# Nanobody mutations against a Streptomyces DsbA family protein

The target is a DsbA family protein from Streptomyces, possibly a single domain of it. The site is mostly helical, with a short stretch of strand alongside.

Target sequence: MSDSTPAAPVVLDIWCDLECPDCHQALSDVRAVRARYGDRVEIRLRHFPLEKHKHAYAAAQAAEEATAQGQDWPYIEALLARTADLGRTGEPVLLDVARELDLDAEEFDTALIDGRHLLIVDADQAEGKAIGVTAT

Starting nanobody: QVQLQESGGGLVQAGGSLRLSCAASAALSRFLLIGWYRQAPGKERAAAAAAFGDGSTTAADSVKGRFTISRDNAKNTVYLQMNSLKPEDTAVYYCAAVLRRYPRTAYWGQGTQVTVSS

All structures and binding effects described here are computed, not measured. Residues are numbered sequentially along each chain, not by an antibody scheme.

At the start, binder Leu33, Tyr37, Ala96, Val98 and Ala106 gather around target Leu119. The framework also holds target Ile113 and Asp114, while binder Arg104 forms a salt bridge with target Glu64. Each candidate mutates the running best, initially this nanobody.

## Leu33→Tyr and Arg104→Asn

Predicted binding is sharply reduced. In CDR1, Leu33 lies against target Leu119, Asp122 and Ala123, where tyrosine may be too bulky. In CDR3, asparagine lacks the charge to pair with target Glu64. The candidate has no reliable placement, so both explanations are inferences.

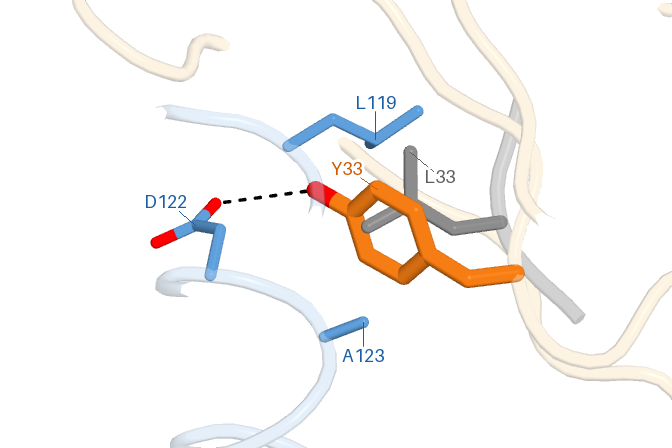
Leu33→Tyr beside target Leu119, Asp122 and Ala123, with the old side chain gray, the new one orange and target residues blue. In every panel, a dashed line is a polar contact in that particular model; the text counts only contacts that most of the models share.

## Arg104→Lys and Tyr107→Trp

Predicted binding is essentially unchanged. Lysine keeps the salt bridge to target Glu64, adds one to Asp124, rests on Arg44 and hydrogen-bonds to the Leu45 backbone. Binder position 107 only grazes target Leu119 with either ring. The extra contacts bring no evident gain, and the starting nanobody remains the running best.

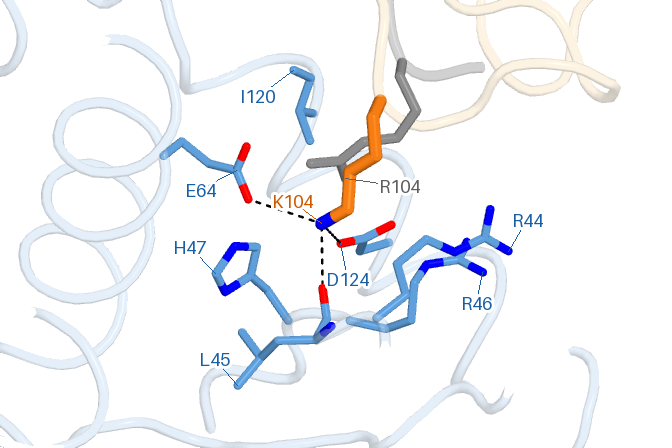
Arg104→Lys near target Arg44, Leu45, Glu64 and Asp124.

## Val98→Ile and Ala106→Ile

This pair is predicted to destabilize the complex severely. Both original CDR3 residues touch target Leu119, and Ala106 also meets Ile120. No dependable arrangement emerges for the candidate. Isoleucine suits such nonpolar partners chemically, so crowding is a plausible cause.

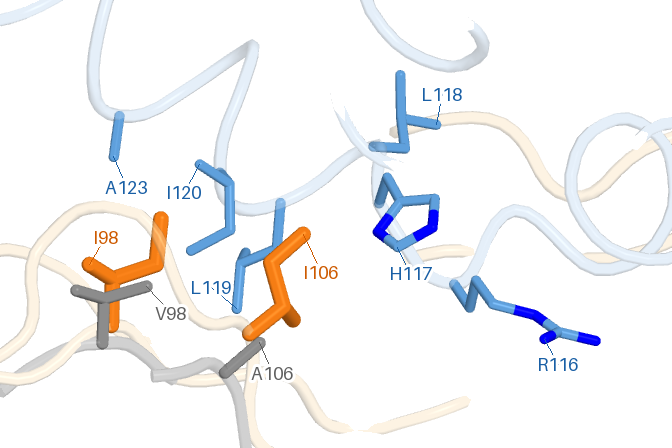
Val98→Ile and Ala106→Ile overlaid on the earlier pose, near target Leu119 and Ile120.

## Leu33→Glu and Thr105→Val

This candidate is expected to be a much stronger binder and becomes the running best. Glu33 retains contact with target Leu119 and adds a hydrogen bond to the Ala123 backbone, despite approaching the like-charged Asp122. Thr105 only brushes target Ile120, and valine there has no steady partner.

Elsewhere, binder Arg101 gains a salt bridge with target Glu64, though it nears Arg46. Binder Val98 reaches target Ile120, while binder Ala96 eases off Leu119. A resettling of CDR3 may therefore contribute, and neither mutation can take sole credit.

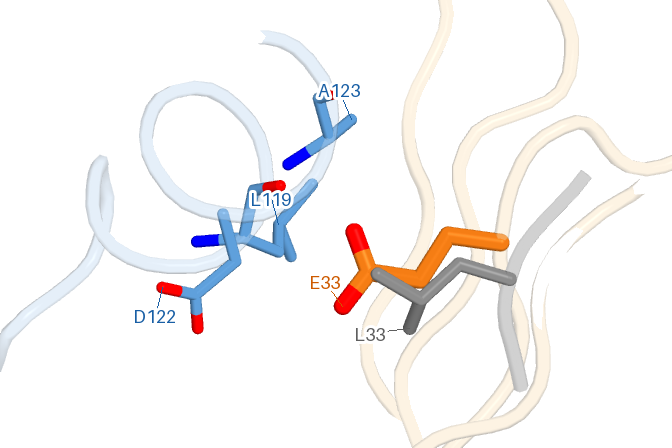
Leu33→Glu beside target Leu119, Asp122 and Ala123.

## Val98→Gln and Arg101→His

These CDR3 mutations are predicted to weaken binding greatly. Val98 sits against target Leu119, Ile120 and Ala123, a nonpolar setting for an amide. Arg101 bridges to target Glu64 and Asp124, which a shorter, mostly neutral histidine probably cannot do. How the candidate would dock is unresolved.

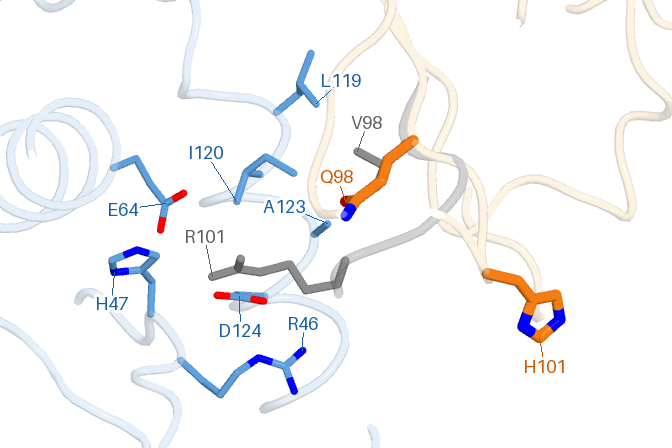
Val98→Gln and Arg101→His overlaid on the earlier pose, near target Glu64, Leu119, Ile120 and Asp124.

## Glu33→Tyr and Tyr102→Asp

A far weaker binder is expected. Tyrosine replaces the residue bonded to the target Ala123 backbone. In CDR3, Tyr102 lies on target Arg44 and Arg46 and hydrogen-bonds to the Leu45 backbone. Aspartate would complement those arginines in charge but lacks a ring to lay against them, and no credible complex results.

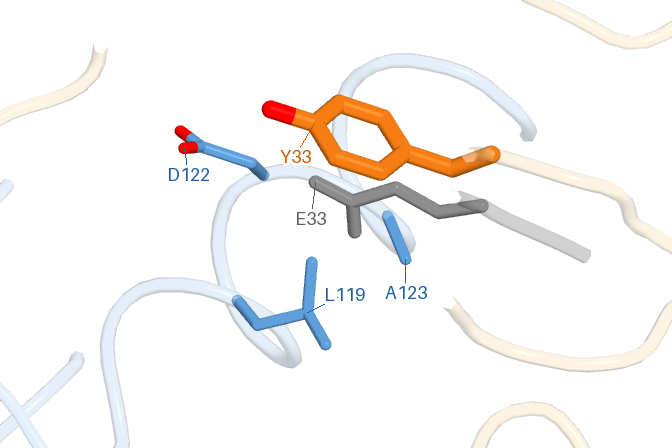
Glu33→Tyr beside target Leu119, Asp122 and Ala123.

## Phe52→Leu and Tyr102→Asn

The combination is predicted to be very harmful. It removes two binder rings, that of CDR2 Phe52 on target Ala126 and that of Tyr102 on target Arg44 and Arg46. The new placement is uncertain, but either smaller side chain could leave too little contact surface.

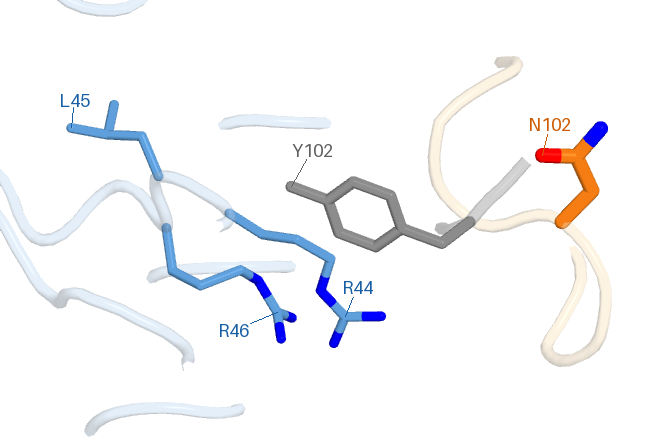
Tyr102→Asn overlaid on the earlier pose, near target Arg44, Leu45 and Arg46.

## Tyr102→Phe and Arg104→Thr

Predicted binding is improved, making this the running best. Phenylalanine stays on target Arg44 and Arg46 without the hydrogen bond to Leu45. Threonine keeps arginine's contact with target Ile120 but gives up its salt bridge to Glu64 and hydrogen bond to His117. Binder Val98 also loses its contact with target Ile120.

These losses do not explain the gain. They do suggest that the hydroxyl at 102 is dispensable, as is the charge at 104 while binder Arg101 serves target Glu64.

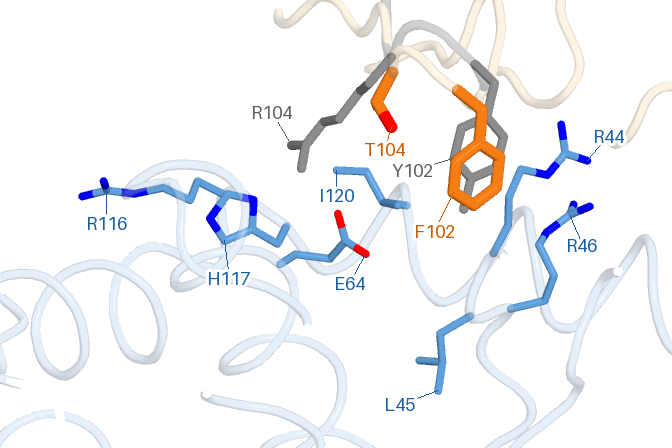
Tyr102→Phe and Arg104→Thr near target Arg44, Arg46, Glu64, His117 and Ile120.

## Glu33→Val and Asp54→Asn

Here predicted binding is greatly reduced, and the nanobody finds no convincing position. Valine's side chain cannot hydrogen-bond to target Ala123. Asp54, in CDR2, hardly reaches target Ala130, so position 33 is the likelier cause, though the two are not separated.

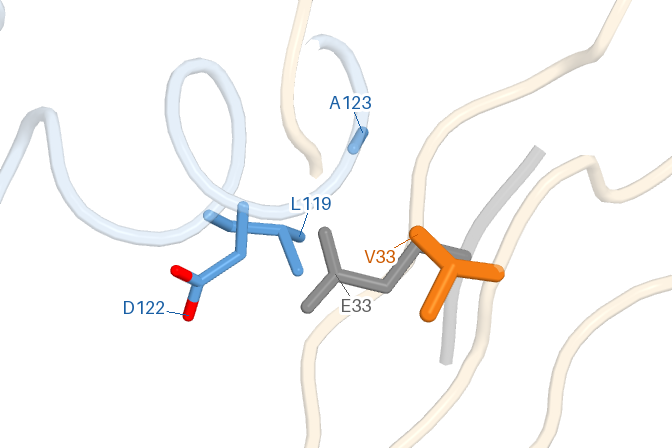
Glu33→Val beside target Leu119, Asp122 and Ala123.

## Phe52→Trp and Phe102→Asn

These mutations are predicted to weaken binding severely. Tryptophan enlarges the ring facing target Ala126, while asparagine removes the one on target Arg44 and Arg46. With no trustworthy structure to inspect, either crowding or lost packing could be responsible.

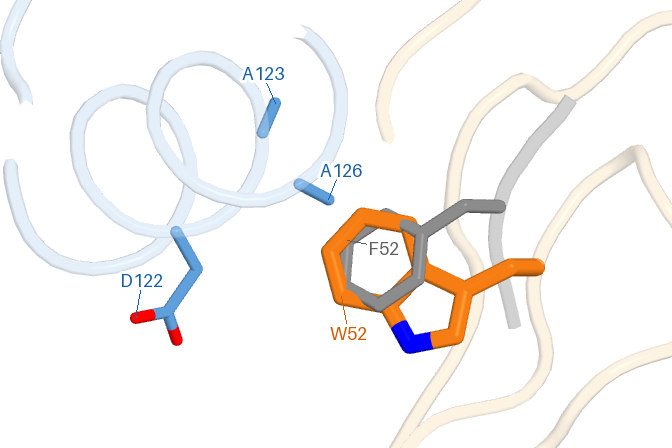
Phe52→Trp near target Asp122, Ala123 and Ala126.

## Phe102→Gln and Ala106→Phe

This candidate is expected to be a much weaker binder. It docks differently: Gln102 has no lasting contact where phenylalanine covered target Arg44 and Arg46, and binder position 106 moves from target Leu119 to Arg36. Losing one ring and forcing another into a small space may together displace the nanobody.

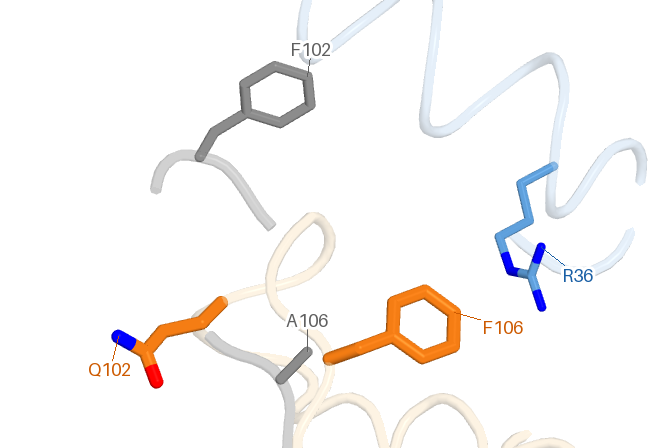
Phe102→Gln and Ala106→Phe near target Arg36, with the old binder laid onto the new pose.

## Ala97→Pro and Phe102→Leu

A large destabilization of the complex is predicted, with no well-defined docking. Ala97 scarcely meets target Leu119, but proline could distort the base of CDR3. Leucine is hydrophobic, yet offers target Arg44 and Arg46 no flat aromatic face.

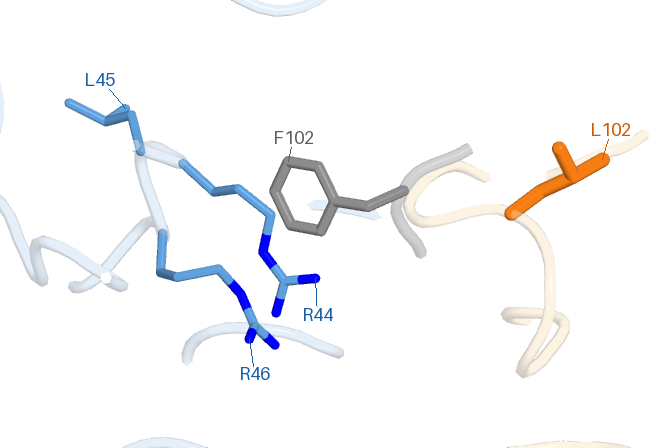
Phe102→Leu overlaid on the earlier pose, near target Arg44, Leu45 and Arg46.

## Glu33→Arg and Arg101→Leu

The pair is predicted to be highly harmful. On paper, it relieves two like-charge encounters, binder 33 with target Asp122 and binder 101 with target Arg46. However, leucine cannot form salt bridges with target Glu64 and Asp124, and arginine may not fit at 33. The binding mode is left undetermined.

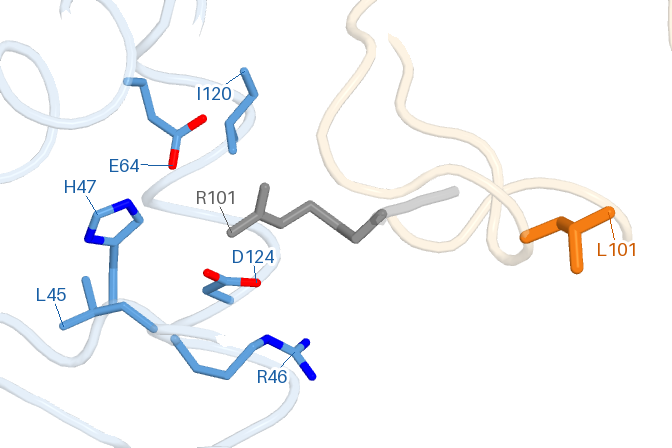
Arg101→Leu overlaid on the earlier pose, near target Arg46, Glu64, Ile120 and Asp124.

## Ala96→Gly and Tyr107→Lys

Predicted binding is steeply reduced. Both CDR3 positions only skim target Leu119, before and after. The losses appear elsewhere: binder Glu33 lets go of target Leu119 and the Ala123 backbone, and binder Trp108 leaves target Arg116. The mutated residues may support the loop's shape, and through it their neighbors' contacts.

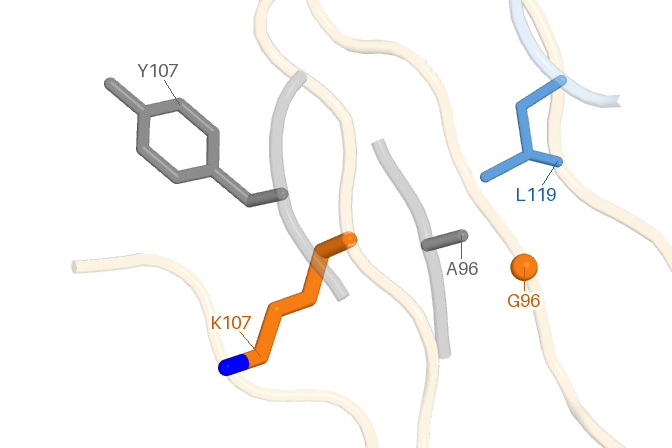
Ala96→Gly and Tyr107→Lys near target Leu119.

## Glu33→Asp and Val98→Thr

These conservative mutations are predicted to weaken binding drastically, leaving no assured fit. Aspartate keeps the charge but may be too short to reach target Ala123 and Leu119. Threonine keeps valine's shape but brings a hydroxyl to those same nonpolar residues.

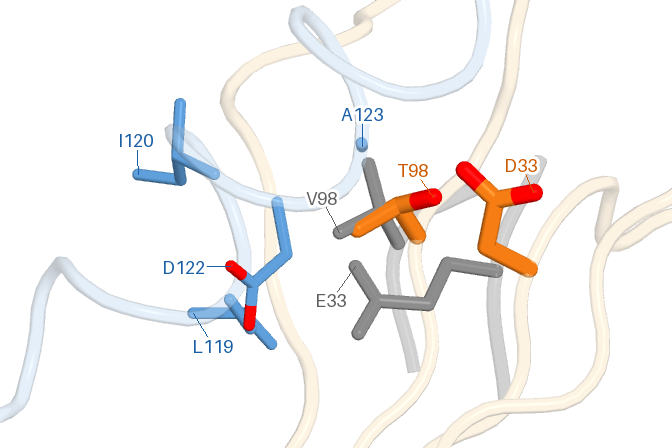
Glu33→Asp and Val98→Thr overlaid on the earlier pose, near target Leu119, Asp122 and Ala123.

## The best design and what the target wants

The overall best carries Leu33→Glu, Tyr102→Phe, Arg104→Thr and Thr105→Val. It has a confidently modelled interface and is expected to be a much stronger binder than the starting nanobody.

Final nanobody: QVQLQESGGGLVQAGGSLRLSCAASAALSRFLEIGWYRQAPGKERAAAAAAFGDGSTTAADSVKGRFTISRDNAKNTVYLQMNSLKPEDTAVYYCAAVLRRFPTVAYWGQGTQVTVSS

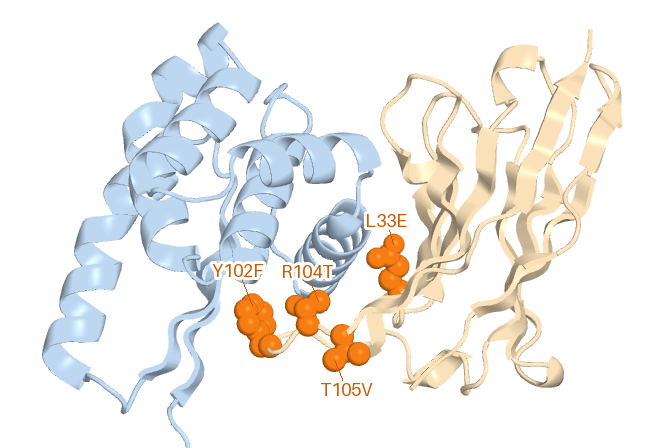
The whole final complex, with the target pale blue, the binder pale orange and side chains that differ from the start as orange spheres.

Because mutations come in pairs, preferences at single positions are tentative. The predictions favor close packing around target Leu119, with a compact, nonpolar Val98 and a small Ala106 on the binder. At binder 33 they favor glutamate, which bonds to the target Ala123 backbone despite the nearby Asp122.

They also favor binder Arg101 for target Glu64 and Asp124, an aromatic ring at binder 102 for target Arg44 and Arg46, and binder Phe52 on target Ala126. Threonine suffices at binder 104, against target Ile120. Framework Tyr37, Gln39, Arg45 and Trp108 hold the target stretch from Ile113 to Asp122 and remain untested.

The predictions argue against bulkier residues at binder 98 and 106, polar ones at 98, removing the charge at 101 or the ring at 102, and assuming that lightly contacting residues at the base of CDR3 are free to change.